Student: The target is an ABM domain-containing protein, with the sequence: MTTGTTTTVELTRFKVPADRADELLQARPAMIADFRADREGFLDAQLIRVDDETWLDVVWWRSSEDFAASREKGANLPGIKAFFAPIAELVSAEEGVTSDHIPGREISPPPVR

The starting minibinder is: MFKDLVEKVAKELRAALPNSSESDLNGYRVGLWYIANGYSQRGKTREQAEKRLREDMEPWIAWGRR

Predicted starting complex, target first:
Amino acid sequence: MTTGTTTTVELTRFKVPADRADELLQARPAMIADFRADREGFLDAQLIRVDDETWLDVVWWRSSEDFAASREKGANLPGIKAFFAPIAELVSAEEGVTSDHIPGREISPPPVR
Amino acid sequence: MFKDLVEKVAKELRAALPNSSESDLNGYRVGLWYIANGYSQRGKTREQAEKRLREDMEPWIAWGRR
């Protein structure tokens, strides 16, 4: 296993009506399970709420090719479709590549709560 | 990118699936956006994107009529 290896990062910003935020969050575990089962090269994801209606989904991929393959599958599985259902608007979608990771501080794994 | 194309194809999908819920139809619509945006960011032509979206539409119509 190689530390410091670059990865492809998916950055997708979208709008969900504020009264459907709980639906989005409730659908997230099944969407991740579908990604885990069906999206080769899927590494990790973090869903971020930017404001009441704006969200940013950050997804790490082994390669740009794996990310492209995932995009081309669209909403092919029920958990993915259910996660998409409350999305009113796709604001932006970007692809990046990590250059390095230089922590400002040692970061412990998030506590279980 | 290709937003008008996505809306055109999504409208056709809605017409083909009159018994599907608005929630399911929007799930499909967002999926089409993801595909089209991926094509746009990789420099594919509008014609390539349209072909791909329509290929994706056929299995979804079959699945939704099950």

Tutor: The structures, and every verdict on whether binding rises, falls or holds, are computed rather than measured.

Student: The first design makes S23N and N37Y in the binder's second helix. S23 grazes the target's R20, E23 and A85, and N37 grazes its A93. What happens?

Tutor: Predicted binding is about unchanged, so the start remains our reference, the best design so far. N23 hydrogen-bonds to target R20 and rests on A85, Y37 lies against target A93, and binder Y39 adds a hydrogen bond to target E72. These extra contacts bring no evident benefit.

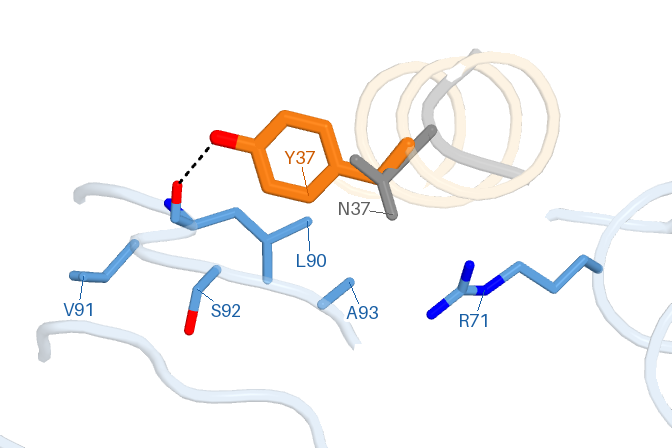
N37Y near target R71, L90 and A93, with the old side chain gray, the new one orange and target residues blue. The close-ups each come from a single predicted structure, whose polar contacts are dashed; only those that persist from model to model count as bonds in the text.

Student: Next come Y34V, Q41L and W63D. Y34 sits against target T12, R71 and F84, Q41 hydrogen-bonds to the backbone of target A93, and W63, in the third helix, has no lasting contact.

Tutor: That is a large predicted gain, and it becomes the reference. V34 keeps target R71 and F84, while L41 meets target F67, a good partner for a nonpolar side chain. Binder N37 now hydrogen-bonds to target R71, and binder R52 forms a salt bridge with target E72. The smaller valine may let the helix settle better, though no single mutation can take the credit.

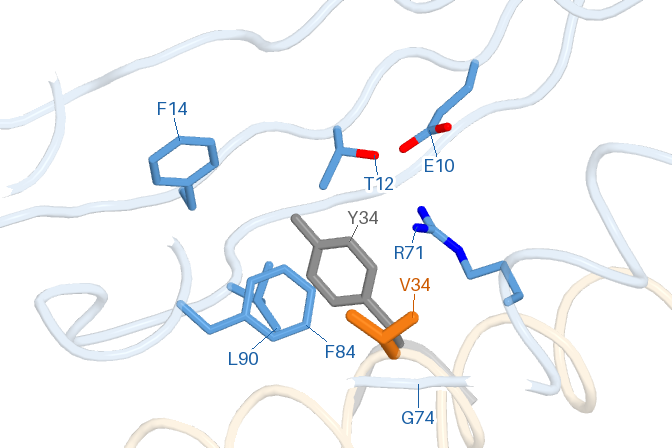
Y34V among target T12, R71, F84 and L90.

Student: What about V34W with N37W? V34 touches target R71 and F84, and N37 has that bond to R71.

Tutor: The result is a predicted loss. Both tryptophans reach target F67, R71 and A93, and W34 also touches T12 and F84. But binder L41 leaves target F67, and binder R42 leaves target A68. The bulky rings probably prop that end of the helix away.

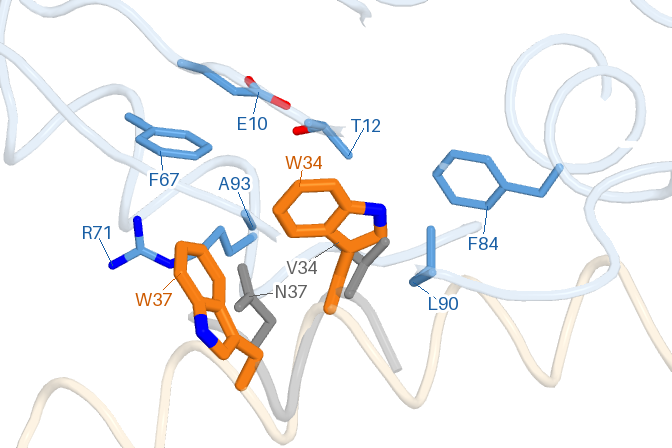
V34W and N37W with target F67, R71, F84 and A93.

Student: In the third helix, R52 has a salt bridge, a backbone hydrogen bond and packing with target E72, while W60 has no stable partner. How do R52K and W60Y fare?

Tutor: They give a predicted gain and both join the reference. K52 only rests against E72, but Y60 lies on target A75 and hydrogen-bonds to its backbone. Binder D63 also gains a salt bridge to target K81, and binder D24 and I35 gain packing. Tyrosine's hydroxyl plausibly helps anchor this helix.

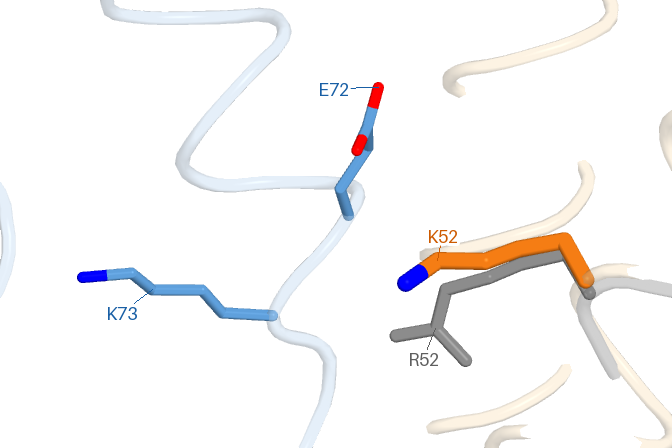
R52K beside target E72 and K73.

Student: Then N26Y and V34M? N26 hydrogen-bonds to the target backbone at A85 and I87, and V34 sits on target R71 and F84.

Tutor: A large loss is predicted, with no reliable placement of the binder, so there are no new contacts to read. Tyrosine probably cannot reproduce the paired bonds of asparagine's small amide, and methionine may crowd its site.

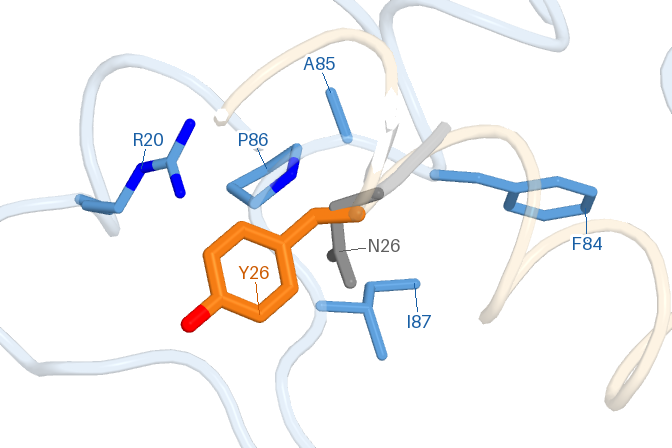
N26Y near target R20, A85 and I87.

Student: V30 nestles against target F84 and I87, next to V34 on R71 and F84. Suppose they become V30Y and V34L.

Tutor: This brings a large predicted loss. Y30 extends its contacts to target F14 and L90, and L34 trades target R71 for L90, while binder R29 loses its bond to the backbone of target A88. Larger side chains may lift the helix out of position even as they touch more.

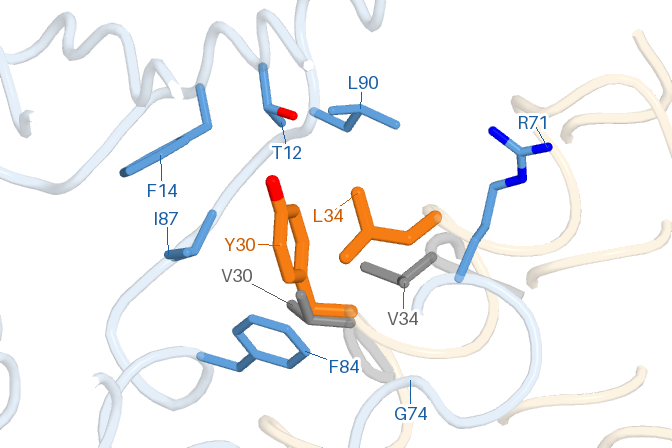
V30Y and V34L among target F14, F84, I87 and L90.

Student: How about Y39F, K52L and Y60T? Y39 and K52 both lean on target E72, and Y60 holds target A75.

Tutor: The predicted loss is large, and the complex cannot be modelled with confidence. My inference is that acidic E72 is poorly served once its neighbors lose a hydroxyl and a positive charge, and that threonine is too short to reach A75.

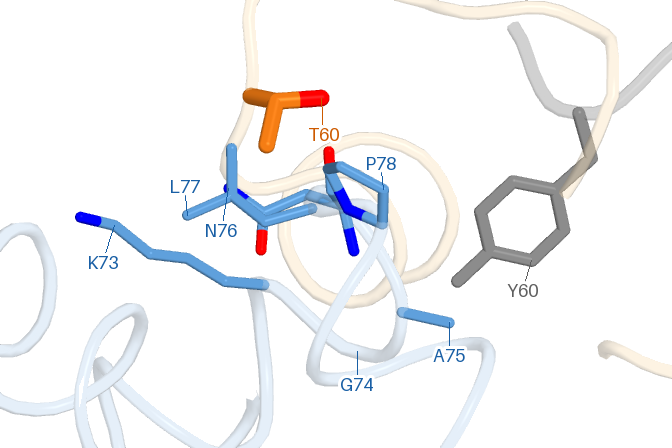
Y60T, overlaid on the reference pose, near target G74, A75 and N76.

Student: V30H and V34D put polar groups where the two valines share target F84. What follows?

Tutor: A large predicted loss. H30 keeps F84 but loses target I87, and D34 keeps only target R71. Binder R29 and N37 lose their hydrogen bonds too. Polar groups are costly to strip of water, and this largely nonpolar patch probably offers little in return.

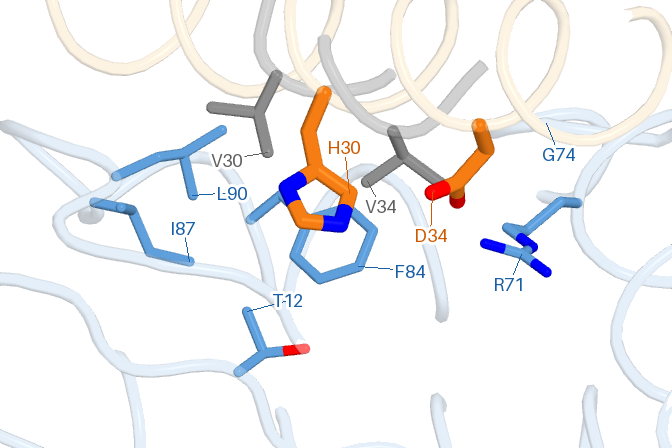
V34D and V30H with target R71, F84 and I87.

Student: I35V and R42K are next. I35 contacts target E72 and G74, and R42 lies on target A68.

Tutor: Together they produce a predicted loss. V35 only skims the target, K42 has no persistent contact, and the hydrogen bonds from binder R29 and N37 disappear. Shorter side chains may loosen the fit, but this pair cannot tell us which matters.

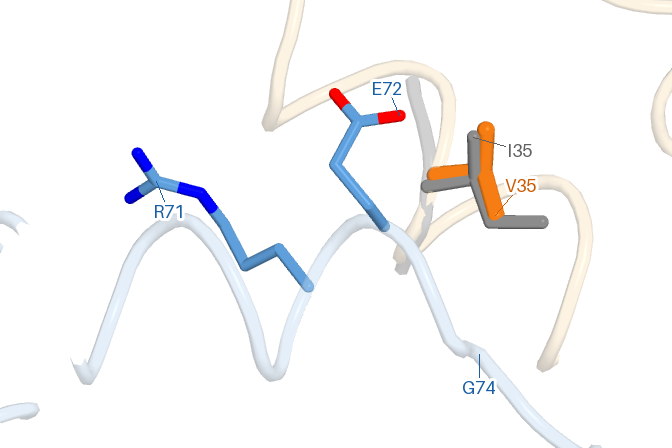
I35V beside target R71, E72 and G74.

Student: And R29P, I35N and K52R? R29 bonds to the backbone of target A88, I35 touches target E72 and G74, and K52 also touches E72.

Tutor: No trustworthy pose emerges, and the predicted loss is large. Proline is the likeliest cause, since it can disrupt a helix and cannot supply arginine's hydrogen bond. Arginine at 52 was tolerated in earlier references.

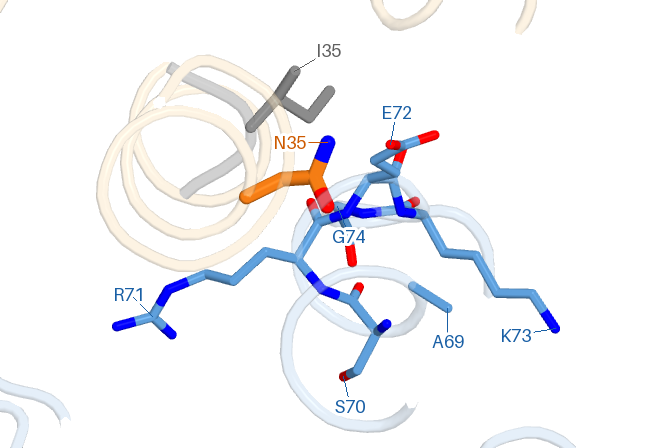
I35N, superposed on the reference pose, near target R71, E72 and G74.

Student: Now Y28W, Y39N and D56R. Y28 lies along target K81 and hydrogen-bonds to it, Y39 rests on target E72, and D56 just brushes E72.

Tutor: Here the prediction is a loss. R56 gains a salt bridge and a backbone bond with E72, but W28 lacks the hydrogen bond to K81, and N39 hardly reaches the target. Binder N37 and L41 also let go of target R71 and F67. The new charge pair apparently cannot make up for all that.

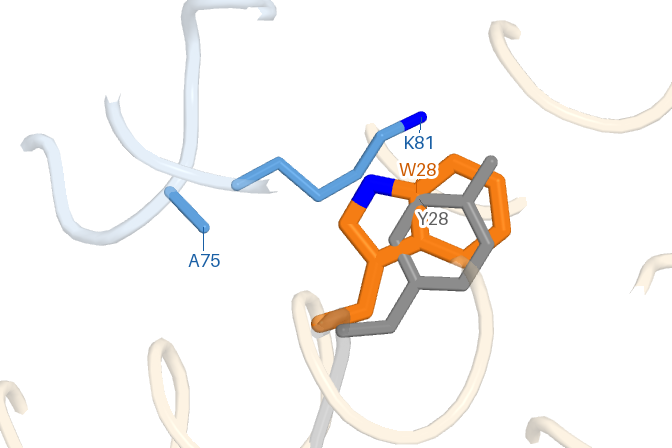
Y28W with target A75 and K81.

Student: G31 makes only glancing contact with target G74, A75 and F84, and K52 sits on target E72. What do G31Y and K52R do?

Tutor: They cause a large predicted loss and leave the binder's position uncertain. Since earlier designs docked with R52, I suspect the tyrosine. Glycine may mark a spot where the helix passes too close to the target to fit a ring.

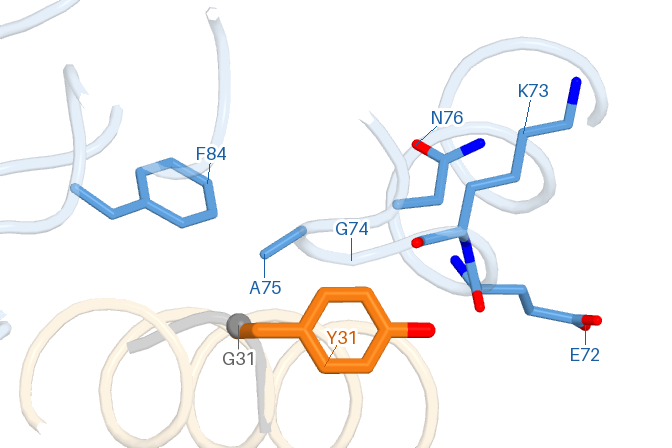
G31Y, placed on the reference pose, near target G74, A75 and F84.

Student: D24 forms a salt bridge with target K81, and Y28 hydrogen-bonds to it, both packing against it too. What if D24Q and Y28D move the negative charge?

Tutor: Expect a large predicted loss. D28 does form a salt bridge and pack with K81, but Q24 scarcely touches it. That lysine seems to prefer the original arrangement, with an acid at 24 and a ring along its side chain.

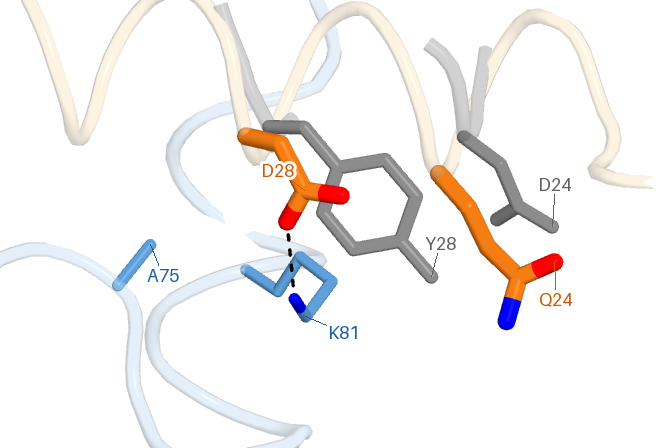
Y28D and D24Q near target A75 and K81.

Student: Next are W33A and I35V. W33 covers target L90, and I35 meets target E72 and G74.

Tutor: This pair yields a predicted gain and becomes the reference. A33 only brushes L90, and V35 keeps E72. Binder M1 now settles on L90, R29 adds a bond to the backbone of target I87, and Y39 hydrogen-bonds to E72. Removing the tryptophan may make room for a closer fit. I35V accompanied a predicted loss earlier, which hints at W33A as the helpful mutation without proving it.

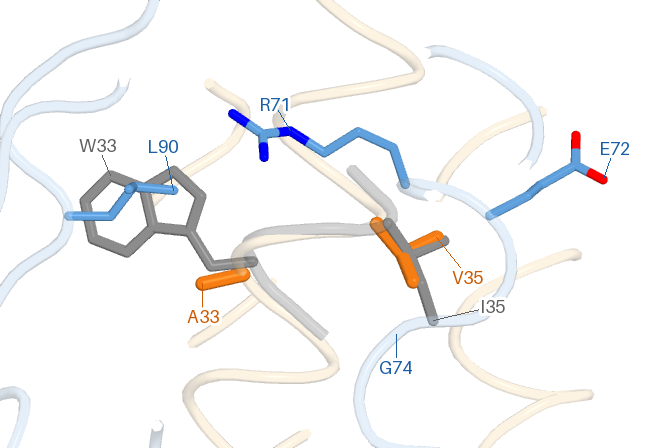
I35V and W33A with target E72, G74 and L90.

Student: From there, what of Y28I, A33V and V35N? Y28 holds target K81, A33 grazes target L90, and V35 rests on target E72.

Tutor: They amount to a large predicted loss. V33 reaches L90 and N35 bonds to E72's backbone, but I28 nearly loses K81. Binder M1 comes off L90, and binder K3 loses a salt bridge with target E89. A weaker hold on K81 and displacement of the binder's N-terminus could both contribute.

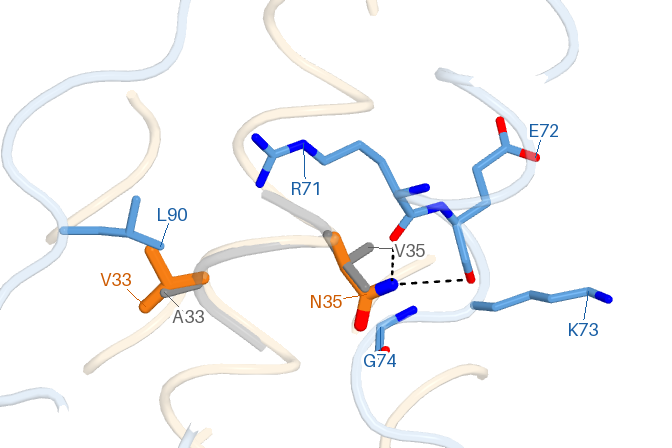
V35N and A33V near target E72, G74 and L90.

Student: Consider V30K and Y60V, where V30 sits on target F84 and I87, and Y60 bonds to target A75.

Tutor: The predictions show a large loss, without a dependable structure. Lysine would probably bring a charge into the nonpolar patch, and valine has no hydroxyl to offer A75's backbone.

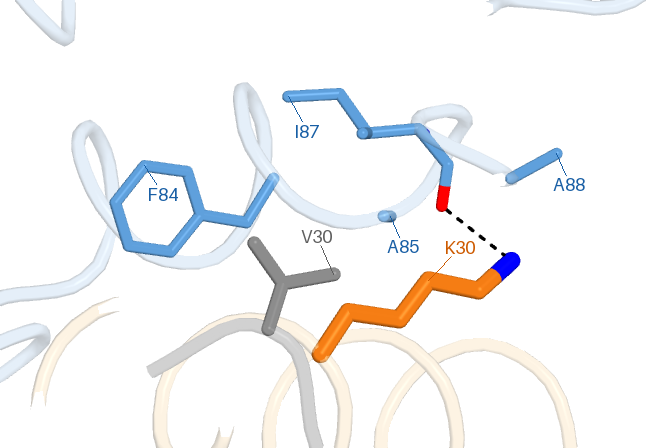
V30K beside target F84, A85 and I87.

Student: D56 lightly touches target E72, and A62 has no regular partner. How do D56Q and A62E compare?

Tutor: Predicted binding stays roughly level, and the reference is kept. Q56 bonds to E72's backbone while binder K52 loses the bond it makes there in the reference, so one may simply replace the other. E62 finds no steady partner either.

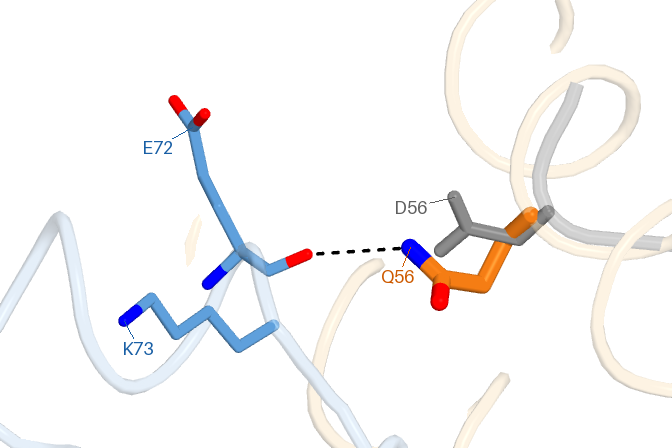
D56Q next to target E72 and K73.

Student: What about G27L and R29E? G27 skims target A75, K81, F84 and A85, and R29 bonds to the target backbone at I87 and A88.

Tutor: A large predicted loss comes with a shifted pose. Neither new residue keeps a stable contact, and binder M1 and K3 lose target L90 and E89. Leucine probably has no room, and glutamate cannot donate hydrogen bonds to backbone carbonyls as arginine can.

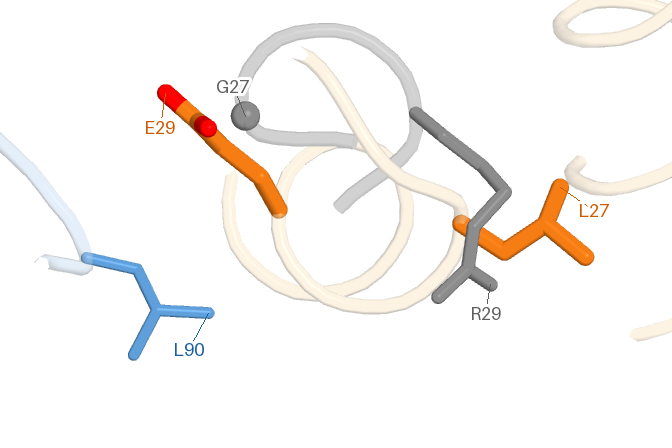
G27L and R29E with target L90, the old binder overlaid on the new pose.

Student: And D24S with N26H? D24 pairs with target K81, and N26 bonds to the backbone of target A85 and I87.

Tutor: It is a predicted loss. S24 offers K81 a hydrogen bond in place of the salt bridge, and H26 rests on A85 without either backbone bond. Binder R29 also loses target A88. Both replacements seem to stay in touch through weaker interactions.

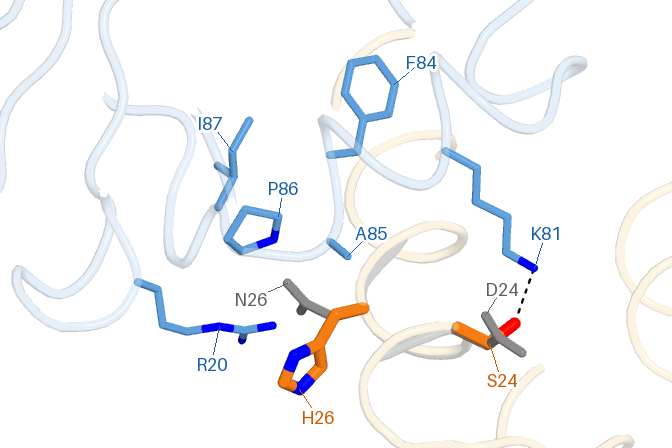
N26H and D24S near target K81, A85 and I87.

Student: Which design is best overall?

Tutor: The one carrying W33A, Y34V, I35V, Q41L, R52K, W60Y and W63D. It shows a large predicted gain over the start, with a confidently modelled interface. Its sequence is: MFKDLVEKVAKELRAALPNSSESDLNGYRVGLAVVANGYSLRGKTREQAEKKLREDMEPYIADGRR

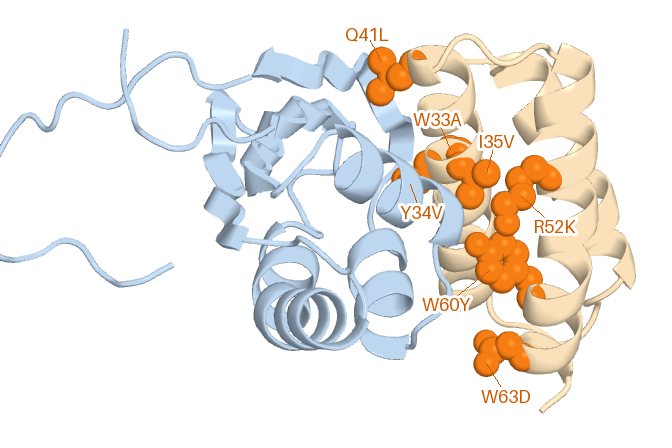
The whole final complex, with the target pale blue, the binder pale orange and side chains that differ from the start as orange spheres.

Student: So what does this target want from a binder?

Tutor: The predictions favor a closely seated second helix with compact nonpolar side chains: V30 and V34 on target F84, V35 against target E72, and L41 on target F67 and A93. Glycines at 27 and 31 and alanine at 33 appear to leave room, with binder M1 covering target L90.

Around that core they favor well-placed polar groups. Binder N26 and R29 bond to the target backbone at A85, I87 and A88. Binder D24, Y28 and D63 surround target K81, while Y39 and K52 engage target E72. Binder N37, R42, Y60 and K3 hold target R71, A68, A75 and E89, respectively.

Because the mutations came in groups, each single preference is an inference. Still, the predictions argue against bulk at binder positions 27, 30, 31 and 34, charge at 30 or 34, proline at 29, and giving up the hydrogen bonds of N26, Y28, R29 or Y60.